# Substitutions in a nanobody against VirG

The target was the bacterial regulatory protein VirG: MSARILVIDDDARLAGMVADYLGAAGFRVATSGTAREGEQRLRRESFDALVLDLMLPDGDGLEVCRRIRQGSDVPILMLTARGDAMDRVVGLEVGADDYLPKPFEPRELLARLRAILRRRGGAPADVLRFGRLEIDRGARRVLVDGEARSLTSYQYALLEALAQHAGRVMSRDALMDLTKGEPLEAFDRSVDVHVSRIRAAIEDDPRKPQRIITVRGAGYVFAKEQS

The starting nanobody, numbered sequentially along its chain, was: QLQLVESGGGLVQAGGSMRLSCAASGFPGIFRMGWHRQAPGKQRELVAKIIAKRTDYDDSVKGRFTISRDNTKNTVYLQMNSLKVEDTAVYYCAATALKDGRLQDYWGQGTQVTVSS

Computed backbone of the complex, before any changes:
Amino acid sequence: MSARILVIDDDARLAGMVADYLGAAGFRVATSGTAREGEQRLRRESFDALVLDLMLPDGDGLEVCRRIRQGSDVPILMLTARGDAMDRVVGLEVGADDYLPKPFEPRELLARLRAILRRRGGAPADVLRFGRLEIDRGARRVLVDGEARSLTSYQYALLEALAQHAGRVMSRDALMDLTKGEPLEAFDRSVDVHVSRIRAAIEDDPRKPQRIITVRGAGYVFAKEQS
Amino acid sequence: QLQLVESGGGLVQAGGSMRLSCAASGFPGIFRMGWHRQAPGKQRELVAKIIAKRTDYDDSVKGRFTISRDNTKNTVYLQMNSLKVEDTAVYYCAATALKDGRLQDYWGQGTQVTVSS
Repeated sequence: MSARILVIDDDARLAGMVADYLGAAGFRVATSGTAREGEQRLRRESFDALVLDLMLPDGDGLEVCRRIRQGSDVPILMLTARGDAMDRVVGLEVGADDYLPKPFEPRELLARLRAILRRRGGAPADVLRFGRLEIDRGARRVLVDGEARSLTSYQYALLEALAQHAGRVMSRDALMDLTKGEPLEAFDRSVDVHVSRIRAAIEDDPRKPQRIITVRGAGYVFAKEQS
Repeated sequence: QLQLVESGGGLVQAGGSMRLSCAASGFPGIFRMGWHRQAPGKQRELVAKIIAKRTDYDDSVKGRFTISRDNTKNTVYLQMNSLKVEDTAVYYCAATALKDGRLQDYWGQGTQVTVSS
């Protein structure tokens, strides 16, 4: 499936030519002429990256980038009229992934777009691998031998926290802190109950766990080397 | 300064081949390059264009003409094979590029191609 790009730029001829150029390079491209339209499309549709003009008729592209970043980590390449280095620094500080001043070489646009897509879609950055276990952080999905396993949102977050600290003993309190932002049903659900449910989903034998190991009196550790 | 310079035109017999070149200099970024032609008394018409790696051709030249681009030299080529008398025209190089933040179209001076029977 080819990557889907949204171009947000009020210069219709330039937006159309960028869309045509990127389309010729293998992307599926949509365009929006205003910040409002672009943001509405992002809420309704999936895009793999944005090309966002700094100067829009209904707002400042930097503010648009800031708003989008509050709700999404979609890769963003900012286009600007010829600006100085300070415009680039501010763009990156508000959450843009890269910045490209006009006039630009279209091959550079393509190269930078591919680069920010690789950073988001690269296997080591977005997928944690432990033998036959895969944790796809972008999709919040867990696979064992390529087969999807069902976890609640809280259980996924707990597994992710353990895997990110592989090899380190994690106390129950530390795990609770790292998962605070997830919905928690009924009071007094313990970490132990959730670990048991996670083991049922990902261990070959939950009674003889080899992925999530209990450290008596201390907490749990996610094994660094797994099969 | 912005320039498109064509070369390679001339006289050729029907059935023959010819290669046109167009070198672009001074452009900050070129989105699209192509070739157009204008026969005497006729309007200028698209022959071939290239954008990124995609090529498009007029039906009258498909299978006979090939457009290619050398991005390191900003040069576009038109290989014309199996030439017909009807291909006789002035061939113009064209580019669509950014100038001062806006897209503009640019044309070369043209090169004559004459196909004799």

All structures and binding effects described here were computed rather than measured.

## L98F and L103M

Predicted affinity for the target was reduced after L98F and L103M. In the starting design, these CDR3 leucines lay against the target, L98 on L14, P103 and F104, and L103 on R13, L14 and M17. The variant could not be placed reliably on VirG. Both replacements were hydrophobic, so shape may have mattered, but neither was tested alone. The starting design was kept.

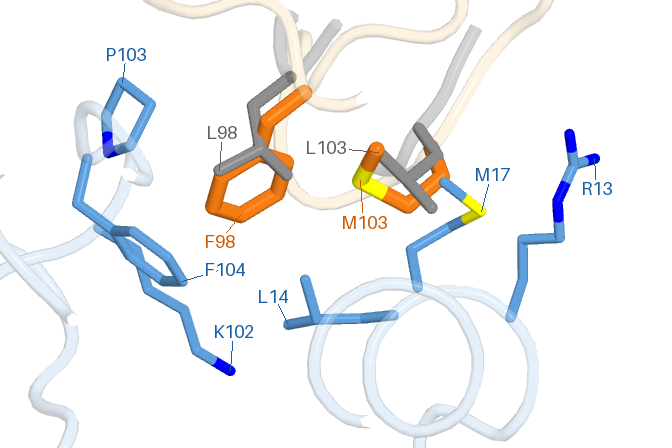
L98F and L103M near target R13, L14, M17, P103 and F104, with old side chains in gray, new ones in orange and target residues in blue. Here and below, any dashes link polar atoms that lie close in one sampled model; the text follows the consensus of the predictions, so the two can differ.

## Q104R

The computation for Q104R gave essentially unaltered binding. Glutamine and arginine at this CDR3 position both only grazed target R13. Elsewhere, binder R54 lost its salt bridge to target D20, which suggested that this pairing contributed little. The substitution was not kept.

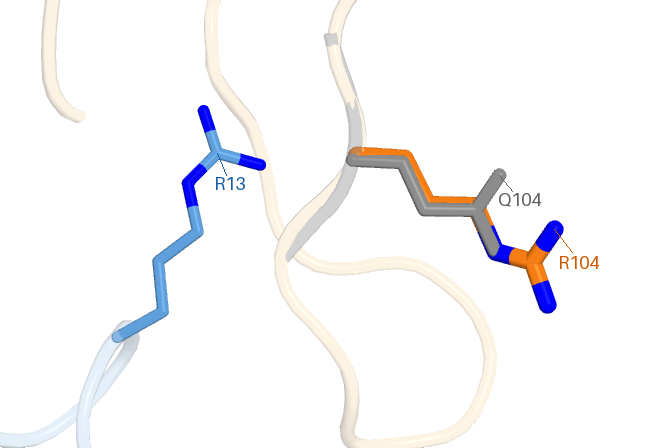
Q104R beside target R13, with the old binder laid onto the new pose.

## F31Q

Per the model, F31Q probably lowered affinity greatly. F31, in CDR1, had nestled among target L14, M17, V18, Y21, F104 and P106, and with glutamine no dependable binding arrangement emerged. An aromatic ring suits such a hydrophobic patch, whereas a polar amide would likely cover less of it and be costly to bury. F31 stayed.

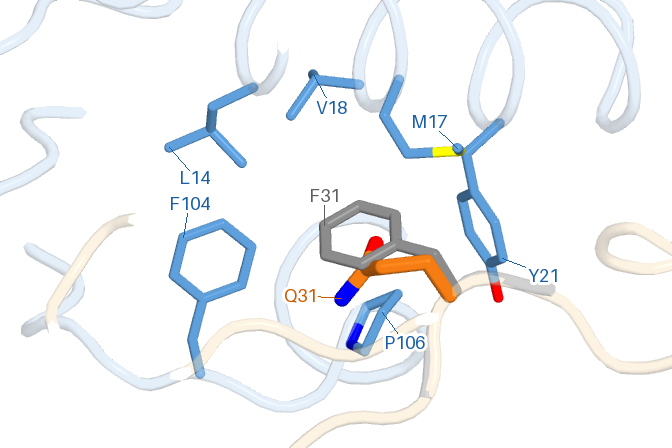
F31Q laid onto the earlier design's pose, among target L14, M17, V18, Y21, F104 and P106.

## F31K and L103D

After F31K and L103D, predicted affinity fell sharply, and the nanobody's placement became uncertain. Lysine put a charge where the CDR1 ring had met the hydrophobic patch, while aspartate put another where the CDR3 leucine had covered target L14 and M17. Removing water from either charge could have been costly, though their effects were not separated here. Both were discarded.

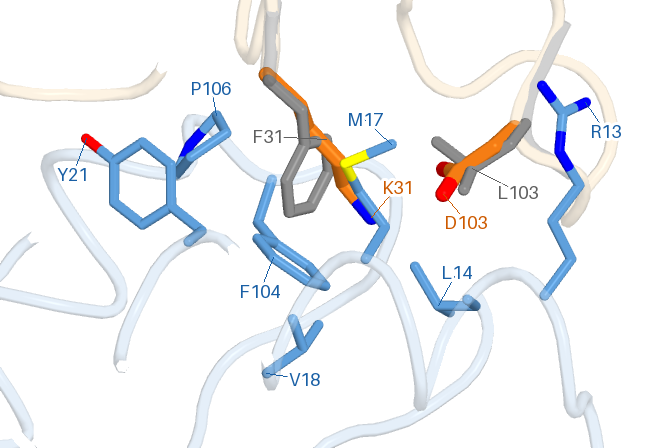
F31K and L103D laid onto the earlier design's pose, with target residues including R13, L14, M17, Y21 and F104.

## R32M

Tighter binding was computed for R32M. Binder R32, in CDR1, had sat close to target R13, bringing like charges together. Methionine was neutral and made slight contact with target M17. The gain plausibly came more from relieving repulsion than from new packing, and it arrived despite the loss of the salt bridge from binder R54 to target D20. This variant became the best design so far.

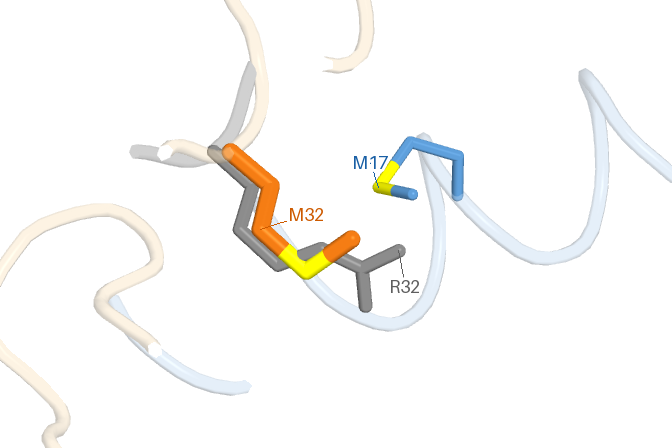
R32M beside target M17.

## R54F

According to the model, R54F probably lowered affinity relative to the R32M design. R54, in CDR2, had rested on target A24. The phenylalanine instead met target L14, K102 and P103, with the nanobody bound in a different orientation. The ring may have favored another surface at the expense of the original fit. R54 was retained.

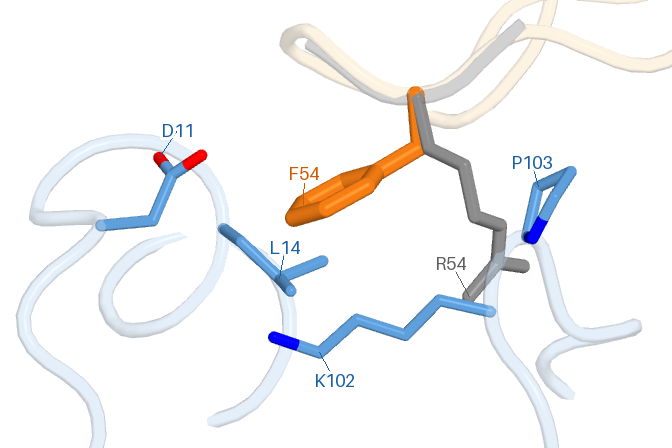
R54F with target D11, L14, K102 and P103, the old binder laid onto the new pose.

## L103D

Modelled affinity was greatly reduced after L103D. The CDR3 leucine had pressed against target R13, L14 and M17, with a backbone hydrogen bond to R13, while the variant yielded no trustworthy complex. Although aspartate can pair with arginine, it is short and poorly suited to covering leucine and methionine. Nonpolar contact apparently mattered more here than a nearby opposite charge, and L103 stayed.

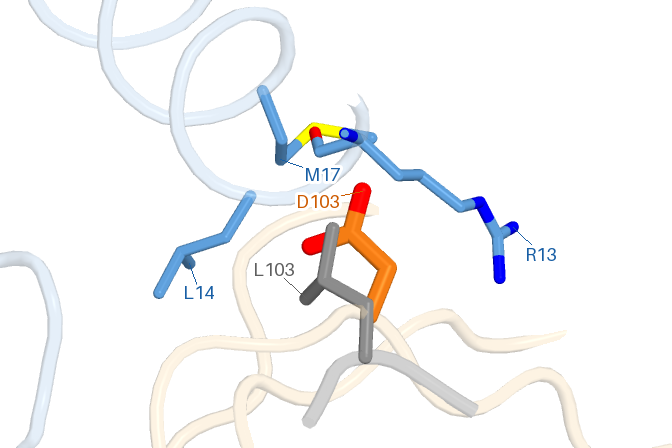
L103D laid onto the earlier design's pose, beside target R13, L14 and M17.

## M32L, I51E, R54N and T96K

Far weaker binding was computed for M32L, I51E, R54N and T96K together. In CDR2, I51 had contacted target D20 and Y21, and R54 target A24. Target M17 had supported T96 of CDR3 and lightly touched M32 of CDR1.

The variant's own contacts could not be established. Glutamate may have been repelled by target D20, and lysine may have been ill suited to the nonpolar target M17, but no single substitution could be blamed. None was carried forward.

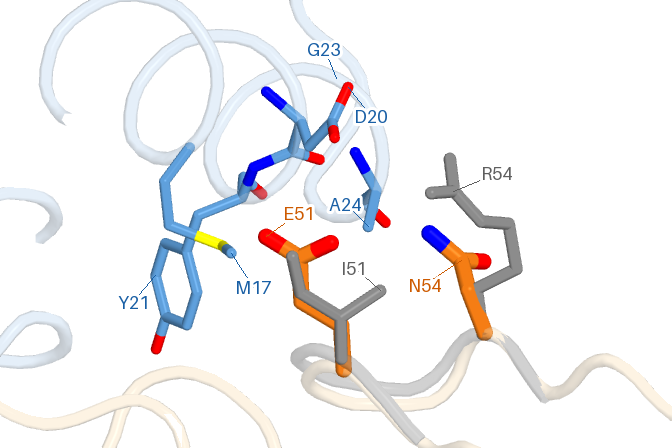
I51E and R54N laid onto the earlier design's pose, near target M17, D20, Y21 and A24.

## T55A and T96V

Per the model, T55A with T96V probably left affinity about the same. Position 55, in CDR2, had no consistent target contact with either side chain. In CDR3, valine lay against target M17 just as threonine had, and their similar shapes may explain the tolerance. The R32M design remained the best design so far.

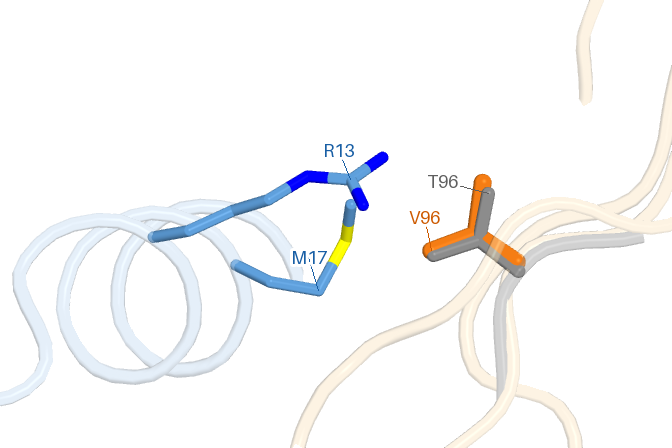
T96V near target R13 and M17.

## R54S and G101P

Expected affinity dropped steeply after R54S and G101P, and no clear binding mode was found. Serine shortened the CDR2 side chain that had reached target A24. Proline replaced a CDR3 glycine that had skimmed target D11, L14 and K102. Because proline restricts the backbone, it may have distorted the loop, although the serine could also have contributed. Neither was kept.

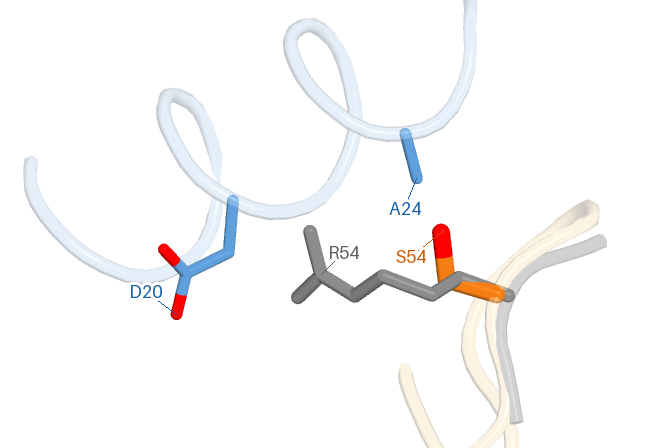
R54S laid onto the earlier design's pose, beside target D20 and A24.

## L98K

The computation for L98K gave much weaker binding. This CDR3 leucine had fitted against target L14, P103 and F104, and the lysine variant had no convincing position on VirG. Those nonpolar side chains presumably offered nothing to compensate for burying a charged amine. L98 was retained.

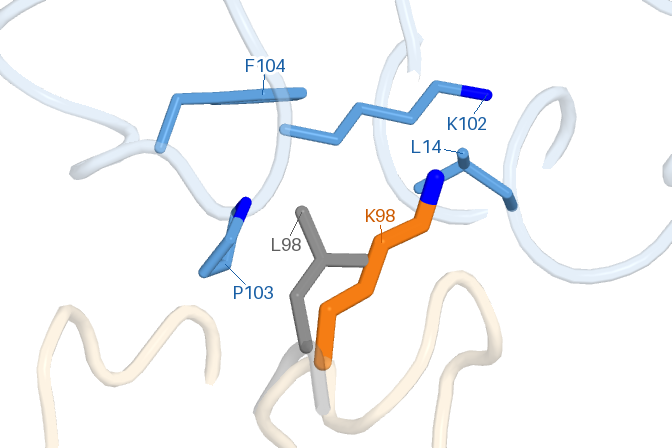
L98K laid onto the earlier design's pose, near target L14, K102, P103 and F104.

## K99S and Q104R

The model indicated that K99S with Q104R probably boosted affinity. Both lay in CDR3, where position 99 stayed without lasting target contact and position 104 still only brushed target R13. The contacts therefore did not explain the gain. Q104R alone had been neutral, which hinted at a role for K99S, but that comparison preceded R32M. Both substitutions joined R32M in the best design so far.

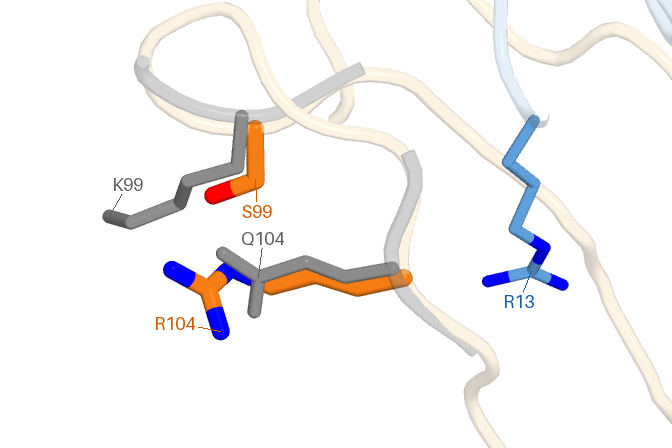
K99S and Q104R with target R13.

## A52V, T96V, D100G and G101S

Predicted affinity improved after A52V, T96V, D100G and G101S. In CDR2, V52 kept alanine's contacts with target Y21 and A24 while offering more nonpolar surface. In CDR3, V96 remained on target M17, and G100 came lightly against target K102 and P103, where aspartate had made no regular contact. The faint contacts of binder position 101 shifted from target K102 and P103 to D11, L14, A81 and K102.

Elsewhere, binder M32 settled more firmly on target M17, while binder L103 lost its backbone hydrogen bond to target R13. Closer hydrophobic packing may have outweighed that loss, though the credit belonged to the group. All four substitutions were carried forward.

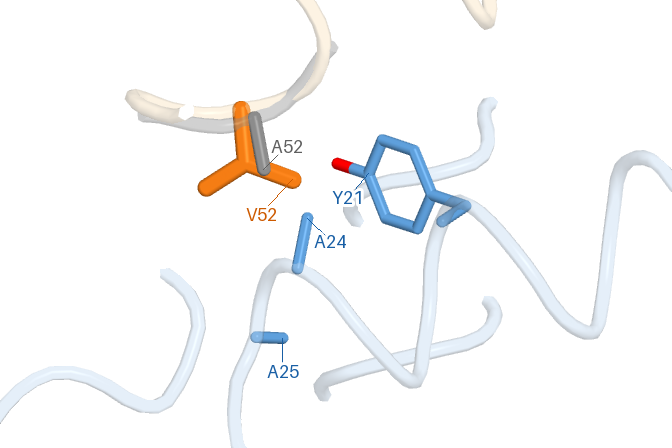
A52V near target Y21, A24 and A25, with the old binder laid onto the new pose.

## I51W and K53Y

Much weaker binding was computed for I51W and K53Y, both in CDR2. Tryptophan kept isoleucine's contacts with target D20 and Y21 and also reached M17, while position 53 had no stable contact before or after. However, binder F31 lost its contact with target Y21. The bulky indole may have disturbed the packing around that ring, although it was not tested alone. The pair was discarded.

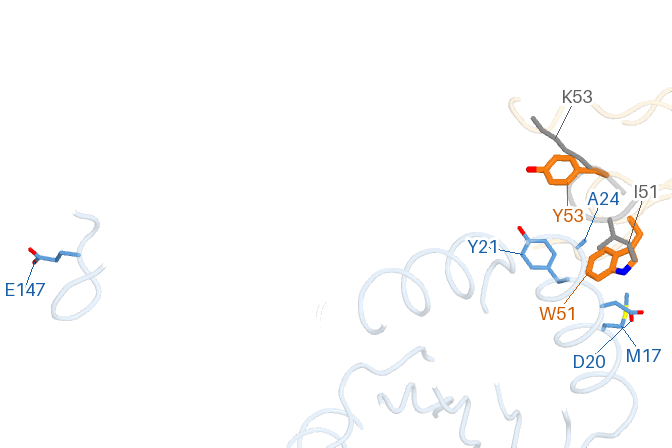
I51W and K53Y with target M17, D20, Y21, A24 and E147.

## P28W and L98V

Per the model, P28W with L98V probably lowered affinity by a wide margin. In CDR1, tryptophan lay on target P103 as proline had, gaining no new partner for its size. In CDR3, the shorter valine retained target P103 but no longer reached L14 or F104. That lost packing was a plausible cause, though removing proline could also have altered CDR1. Neither substitution was kept.

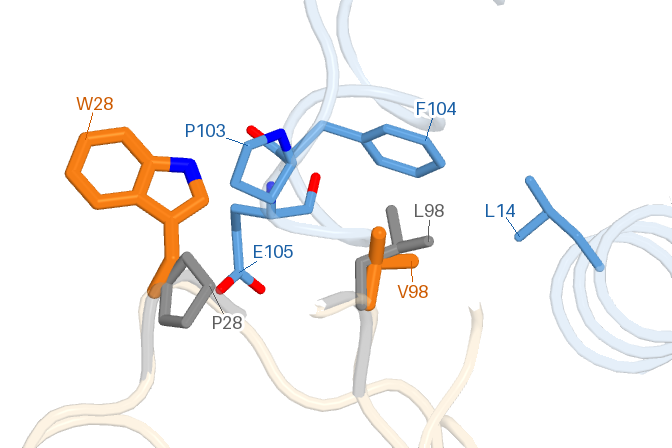
P28W and L98V near target L14, P103, F104 and E105.

## K53N

Predicted affinity was essentially unchanged after K53N. Neither side chain at this CDR2 position engaged the target consistently. Elsewhere, binder R102 gained a salt bridge to target D11, and binder M32 lost its packing against target M17. These shifts may have been minor or may have offset each other. K53 stayed.

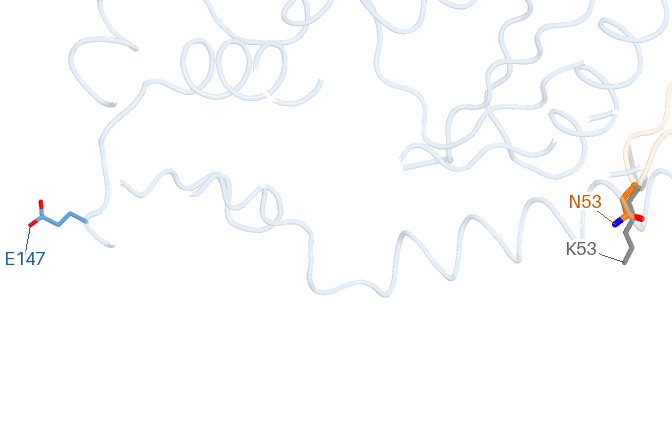
K53N with target E147.

## The overall best design

The best design carried R32M, A52V, T96V, K99S, D100G, G101S and Q104R. It was predicted to bind far better than the starting nanobody, and its interface was modelled with confidence.

Its sequence was: QLQLVESGGGLVQAGGSMRLSCAASGFPGIFMMGWHRQAPGKQRELVAKIIVKRTDYDDSVKGRFTISRDNTKNTVYLQMNSLKVEDTAVYYCAAVALSGSRLRDYWGQGTQVTVSS

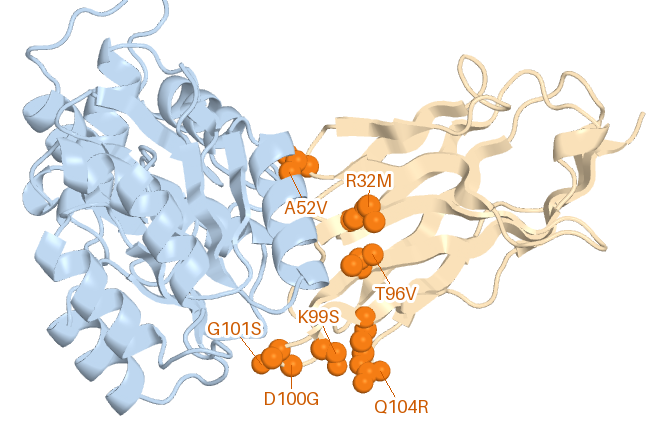
The whole final complex, with VirG in pale blue, the nanobody in pale orange and the side chains that differ from the start as orange spheres.

## What VirG wanted from a binder

The predictions favored a closely fitted hydrophobic interface. Its center was the binder's aromatic F31, set among target L14, M17, V18, Y21, F104 and P106. Leucine suited binder position 98, against target L14, P103 and F104, and position 103, against target R13, L14 and M17.

Around this center, the favored design used nonpolar side chains of modest size: M32 and V96 on target M17, I51 and V52 around target Y21, and P28 on target P103. Binder R54 rested on target A24, and no variant replacing it fared well, although its salt bridge to target D20 appeared dispensable. Near target R13, the predictions favored neutral methionine over arginine at binder position 32. Binder D105 formed a salt bridge with that same target residue, but it was never varied.

The predictions argued against a polar or charged replacement for binder F31, and against charges in place of L98 or L103. With less certainty, because the substitutions came in combination, they also disfavored resizing L98, putting a bulky or acidic residue at binder position 51, and introducing proline at 101.